# Fitting a nanobody to a patch of grease and positive charge

How does a binder cover exposed hydrophobic side chains when arginines and lysines sit right beside them? That is the problem posed by this largely beta-stranded site on a T9SS type A sorting domain-containing protein from Aquimarina sp. RZ0.

The target: MLMFVLYIIDNNDTFDGINIYPNPIISTISISLEEINDSSVQIMNIIGNVIIDKKMESKMTHIDLQDMPKGMYLMRIRSNNKTVIKKVIKE

The starting nanobody: QVQLVESGGGSVQAGGSLRLSCAASGYTDGVIQMGWFRQAPGKEREGVAALIPVFDITYYADSVKGRFTVSLDNAKNTVYLQMNSLKPEDTALYYCAASETPSGGVPPPETVNYWGQGTQVTVSA

This is the structural model for those sequences.
Amino acid sequence: MLMFVLYIIDNNDTFDGINIYPNPIISTISISLEEINDSSVQIMNIIGNVIIDKKMESKMTHIDLQDMPKGMYLMRIRSNNKTVIKKVIKE
Amino acid sequence: QVQLVESGGGSVQAGGSLRLSCAASGYTDGVIQMGWFRQAPGKEREGVAALIPVFDITYYADSVKGRFTVSLDNAKNTVYLQMNSLKPEDTALYYCAASETPSGGVPPPETVNYWGQGTQVTVSA
Repeated sequence: MLMFVLYIIDNNDTFDGINIYPNPIISTISISLEEINDSSVQIMNIIGNVIIDKKMESKMTHIDLQDMPKGMYLMRIRSNNKTVIKKVIKE
Repeated sequence: QVQLVESGGGSVQAGGSLRLSCAASGYTDGVIQMGWFRQAPGKEREGVAALIPVFDITYYADSVKGRFTVSLDNAKNTVYLQMNSLKPEDTALYYCAASETPSGGVPPPETVNYWGQGTQVTVSA
């Protein structure tokens, strides 16, 4: 088993040098990366519609989600051959 | 780049139970949804059950609700389908499936990114 983990990541997590906070979110989410190598973030709803699709050009990214409906979302961060999947709750 | 290997198929009498397993390997970090499909002879492949671990959501086809349960063992990277109260019409080739996009229900086959080889389930009257 080379690289395999299917798991649920919750709350303010650090994973492979990626920090995501706060969660739950009221208005803004912050994403911190150790390095920028072809990095991107997507936020999608539970039926797969992509709401946010943004290239990350800095080690710190802030995304304004104030106008996003309250609910449960999936965040996918791709960076340097890594993919991180997190549950994000907008309140 | 994701490999799915099913096991646990076989023959059983109506009313019996089987548990299918699907071991996933490779670069699975982008996989969001896992599930099971089946194809009976002469029929189209149909979704049976799906699971989105990050949301703790499961979906089931109406024909299997209350009889089948999909689950995940994260430590083993293995998805299971527990099949109880089996009927002859459950006879089919069962496929494990993985997707990088969630669905709003039992997924159509065109949304699947990775397929297993299939394992036969035969339910005799």

All structures here are computed, and every outcome reflects a score for the predicted interface, not a measurement. Numbering runs sequentially along each chain, without an antibody scheme. Edits are always to the nanobody, and each design is built on and compared with the best design so far.

## I32L/S103G

What happens when Ile32 in CDR1, resting on target Leu74 and Ile85, becomes leucine, while Ser103 in CDR3, grazing target Ile46 and Ile47, becomes glycine? Predicted affinity falls sharply. No reliable pose emerges, and either edit could be responsible.

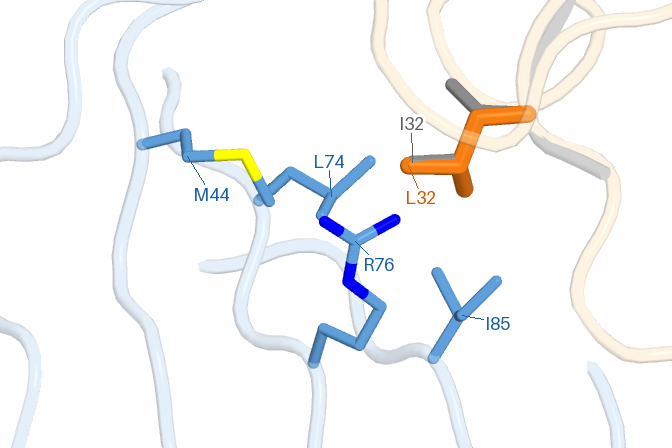
I32L near target Met44, Leu74 and Ile85, with the old side chain gray, the new one orange and target residues blue. Each close-up shows one of several predicted models, with close polar atoms joined by dashes; some don't hold up in repeat predictions, and the text doesn't count them.

## T28S/G30Y

In CDR1, Thr28 lies against target Phe4, and Gly30 skims target Arg76, Thr83 and Ile85. How do serine and tyrosine fare there? The design is inferior by the score. Tyr30 packs against and hydrogen-bonds to target Arg78, but binder Glu100 loses its salt bridge to that arginine, and Ser28 only brushes target Met3. The losses may outweigh the gain.

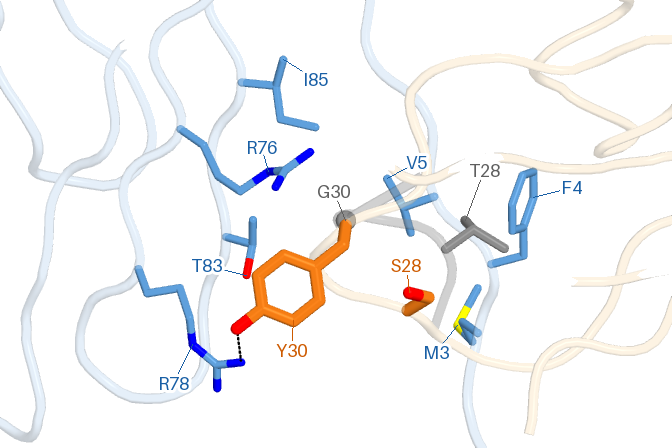
G30Y and T28S with target Met3, Phe4, Arg76 and Arg78.

## F55L/E100T

Phe55 in CDR2 covers target Ile46, Met72, Tyr73, Leu74 and Lys87. Glu100 in CDR3 pairs with target Arg78 and hydrogen-bonds through its backbone to Arg76. What if both shrink?

Predicted affinity rises, making this the best design so far. Leu55 keeps all its partners except Tyr73, and Thr100 keeps the backbone bond but not the salt bridge. Binder Thr28, Ile32 and Pro53 gain contacts with target Leu6, Met44 and Ile8, respectively. The loops may settle better, though neither edit can be credited alone.

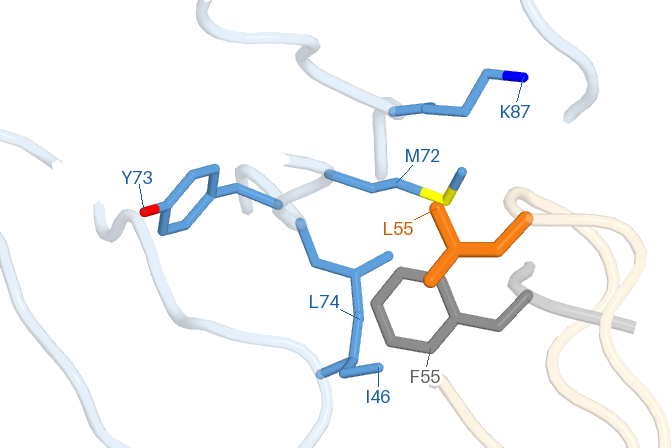
F55L among target Ile46, Met72, Tyr73, Leu74 and Lys87.

## T28I/P53I

Thr28 now touches target Leu6 and hydrogen-bonds to its backbone, while Pro53 in CDR2 meets target Ile8. Does isoleucine suit these positions? Predicted affinity drops. Ile28, lacking a hydroxyl, finds no stable partner, Ile53 only grazes Leu6, and binder Ile32 loses target Leu74.

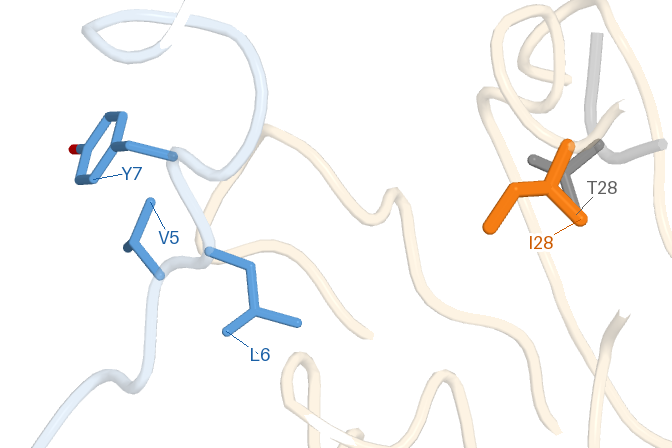
T28I beside target Val5, Leu6 and Tyr7.

## L55Y

Leu55 nestles among target Ile46, Met72, Leu74 and Lys87. What does tyrosine do here? The design is far inferior by the score, with no dependable pose. Phenylalanine does dock in the starting design, so the added hydroxyl may be the difficulty.

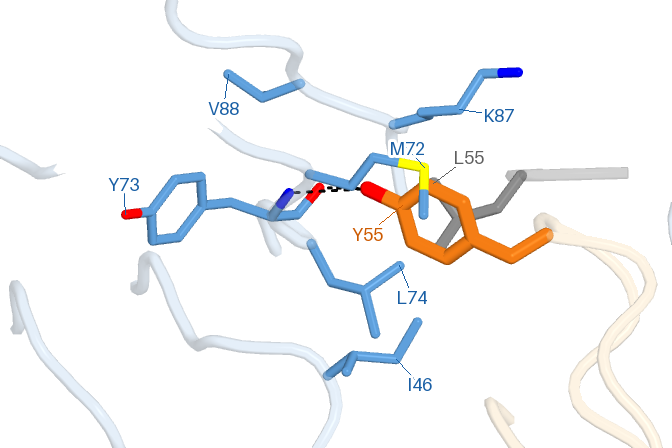
L55Y with target Ile46, Met72, Leu74 and Lys87.

## V54W

How does tryptophan compare with Val54, which sits in CDR2 against target Leu74, Ile85, Lys86 and Lys87? Predicted affinity plunges, and the model cannot place the nanobody with confidence. The indole is probably too large for this spot.

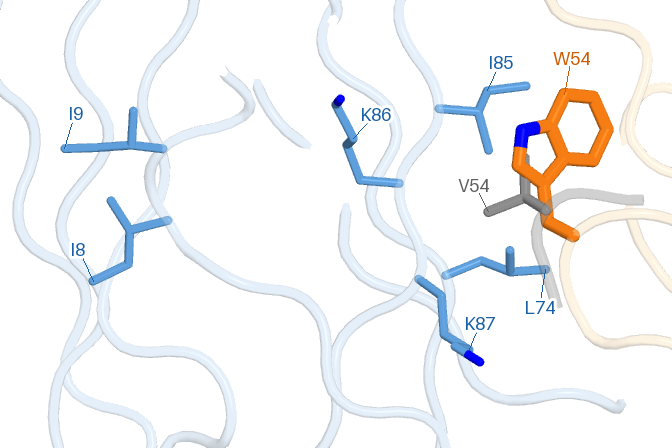
V54W with target Leu74, Ile85, Lys86 and Lys87.

## S103L/G104M

Ser103 lightly touches target Ile46 and Ile47, and Gly104 shares a backbone hydrogen bond with Ile46. Do hydrophobic side chains suit this stretch of CDR3? Predicted affinity falls steeply. The pose is uncertain, so contacts cannot explain why.

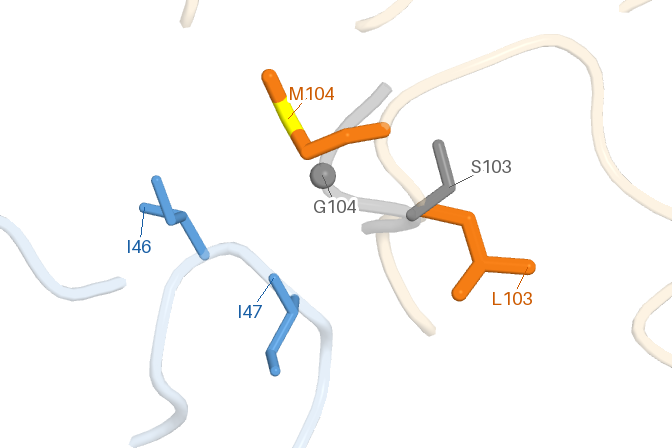
G104M and S103L beside target Ile46 and Ile47.

## S103R

What about arginine alone in place of Ser103, at the fringe of target Ile46 and Ile47? It is inferior by the score. Arg103 adds no real contact, binder Gly104 loses its backbone bond, and binder Thr28 and Pro53 leave target Leu6 and Ile8. The long side chain may unsettle the loop.

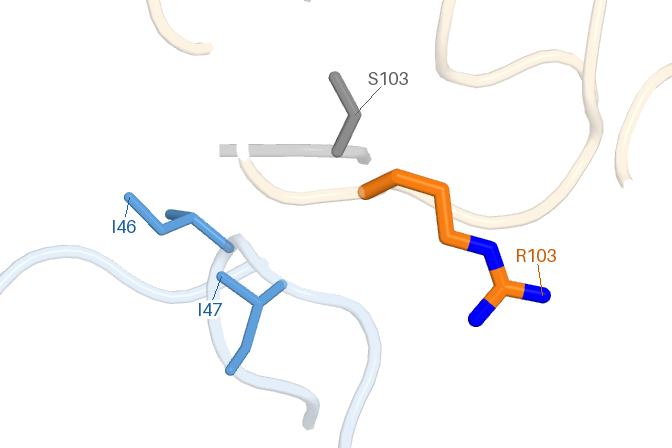
S103R beside target Ile46 and Ile47.

## G104L

And if only Gly104, the backbone partner of target Ile46, changes to leucine? Predicted affinity declines. Leu104 lies against Ile46 and Ile47, but the hydrogen bond is gone. Glycine may allow a backbone geometry worth more than that packing.

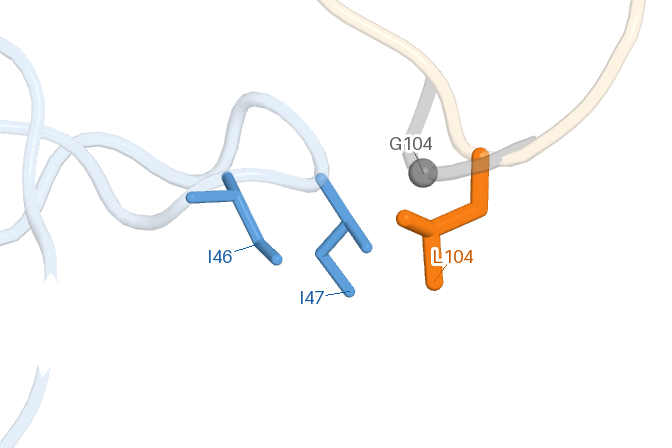
G104L beside target Ile46 and Ile47.

## G30L

Gly30 sits just within reach of target Arg76, Thr83 and Ile85. How does leucine do? The result is inferior by the score. Leu30 only skims those residues and Arg78, while binder Thr28 and Pro53 lose their packing. A hydrocarbon probably offers little to this mostly polar corner.

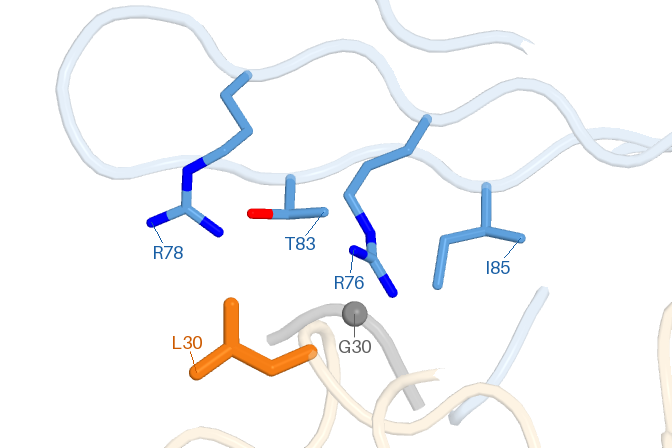
G30L with target Arg76, Arg78, Thr83 and Ile85.

## Y59R/G104K

Tyr59 in CDR2 brushes target Ile46, the residue that Gly104 hydrogen-bonds to. What do two positive charges bring? Predicted affinity goes down. Arg59 remains peripheral, and Lys104 trades the backbone bond for contact with target Ile47, a likely cost. Framework Leu72 replaces Thr28 against target Leu6.

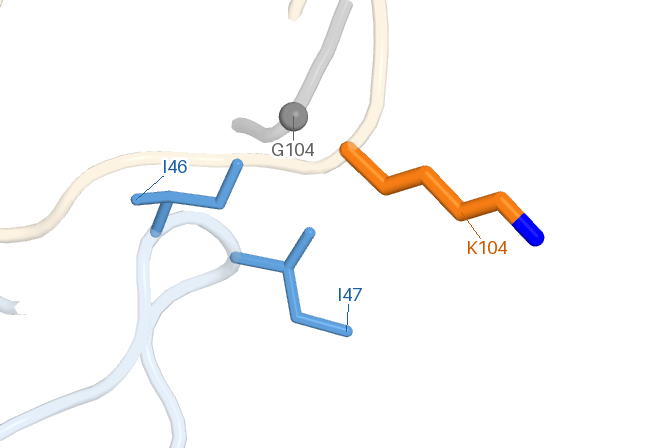
G104K beside target Ile46 and Ile47.

## T100W/S103M

Thr100 binds target Arg76 through its backbone, and Ser103 grazes target Ile46 and Ile47. What comes of enlarging both? The design is far inferior by the score. Both positions keep their contacts, and binder Pro53 loses target Ile8, which hardly explains so large a drop.

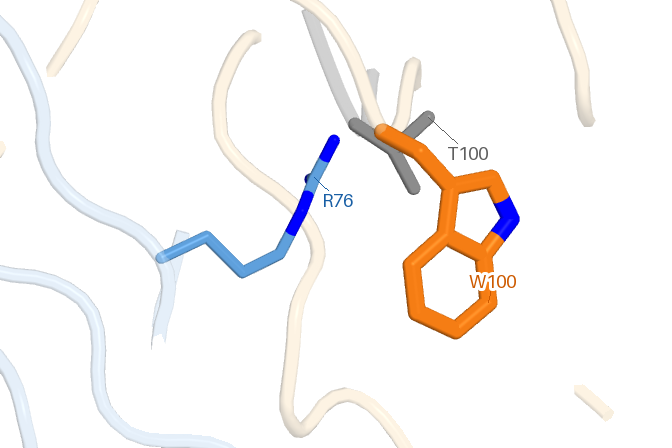
T100W beside target Arg76.

## P53F/G104V

Pro53 rests on target Ile8, and Gly104 holds the backbone of target Ile46. Are phenylalanine and valine a match for them? Predicted affinity falls a long way, and no trustworthy pose remains. Both original residues have unusual backbone preferences, so either edit could distort its loop.

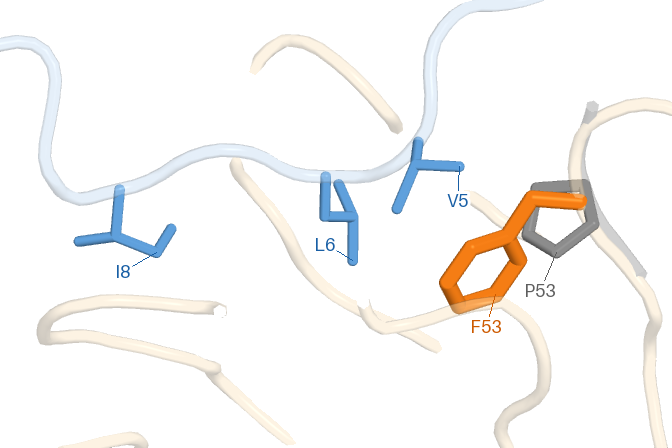
P53F near target Val5, Leu6 and Ile8.

## V31I/T101L

Val31 in CDR1 touches target Leu6, while Thr101 in CDR3 currently has no consistent partner. How do slightly larger hydrophobic residues fare? The pair is superior by the score and becomes the best design so far. Ile31 meets target Phe4 and Leu101 reaches target Met44, although binder Pro53 loses target Ile8. Covering the methionine plausibly helps, but the edits are not tested separately.

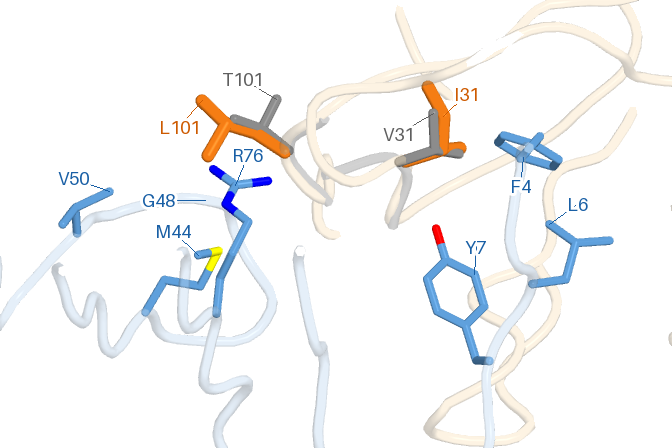
V31I and T101L with target Phe4, Leu6 and Met44.

## T100D

Thr100 still hydrogen-bonds to target Arg76 through its backbone. What does a negative charge change? Predicted affinity holds about level, so threonine stays. Asp100 keeps that bond without forming a salt bridge. Binder Asp29 loses an ion pair with target Arg78, and Ile31 leaves target Phe4. Position 100 seems to contribute mainly through its backbone.

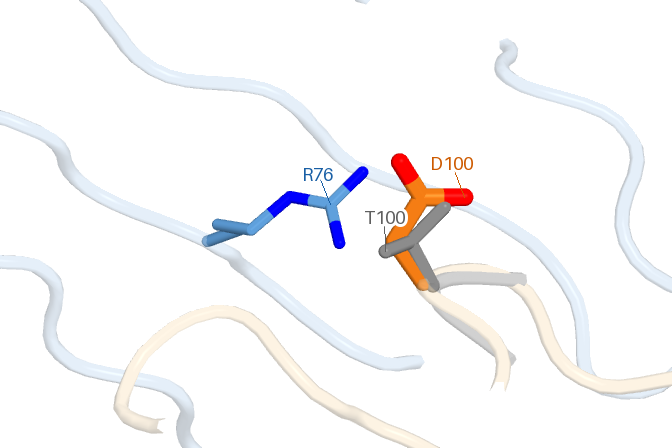
T100D beside target Arg76.

## T100Q/G104V

Thr100 and Gly104 make backbone bonds to target Arg76 and Ile46, respectively. What follows from glutamine and valine? Predicted affinity falls. Gln100 keeps its bond, whereas Val104 swaps its own for contact with target Ile47, echoing leucine and lysine there. The pose shifts, and binder Ile31 and Leu101 lose target Phe4 and Met44.

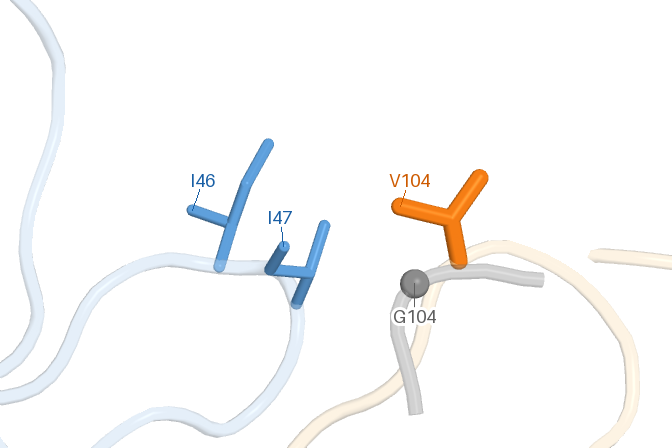
G104V beside target Ile46 and Ile47.

## G30D

By now, the backbone of Gly30 hydrogen-bonds to target Arg76. How does aspartate fare here? Predicted affinity rises, and the edit is kept. Asp30 retains that bond, packs against target Arg76 and Thr83, and forms salt bridges with Arg76 and Arg78. The pose shifts, costing binder Asp29 its Arg78 pairing and Ile31 its Phe4 contact. Charge complementarity probably supplies what tyrosine and leucine could not.

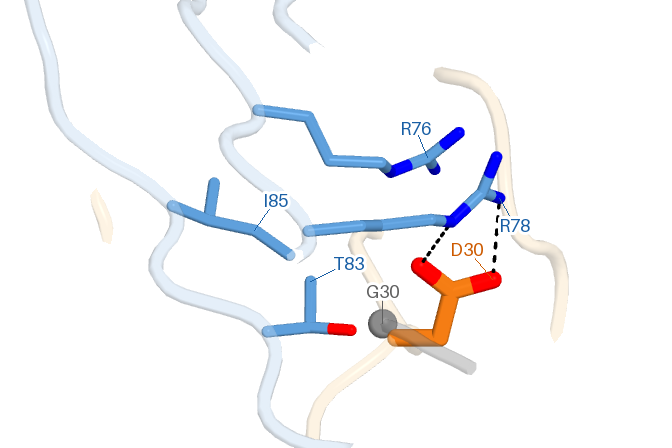
G30D with target Arg76, Arg78, Thr83 and Ile85.

## The best design overall

With G30D/V31I/F55L/E100T/T101L, this design is far superior to the start by the score, and its interface is confidently predicted.

Its sequence: QVQLVESGGGSVQAGGSLRLSCAASGYTDDIIQMGWFRQAPGKEREGVAALIPVLDITYYADSVKGRFTVSLDNAKNTVYLQMNSLKPEDTALYYCAASTLPSGGVPPPETVNYWGQGTQVTVSA

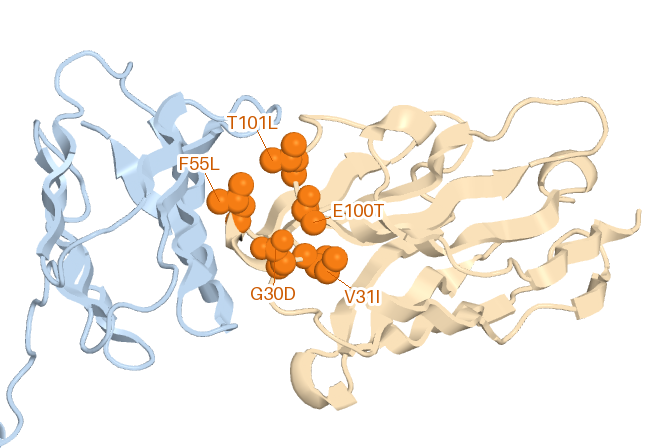
The final complex, with the target pale blue, the binder pale orange and side chains that differ from the start as orange spheres.

## What this target wants

The predictions favor moderately sized hydrophobic side chains over target Met44, Ile46, Met72, Leu74 and Ile85. Binder Ile32, Val54, Leu55, Leu101 and Pro102 provide that cover. At the polar edge, they favor aspartate at binder position 30, facing target Arg76 and Arg78, with binder Tyr27 and Asp29 resting on target Asn81 and Thr83.

Backbone hydrogen bonds complete the modelled interface, from binder Thr100, Pro102 and Gly104 to target Arg76, Gly48 and Ile46, respectively. Position 100 accepts threonine or aspartate, while 104 does best as glycine.

The predictions argue against tryptophan at binder position 54, tyrosine at 55, leucine at 30, arginine at 103 and added side chains at 104. A nearby hydrophobic surface is not reason enough to add bulk, especially when it costs a backbone hydrogen bond.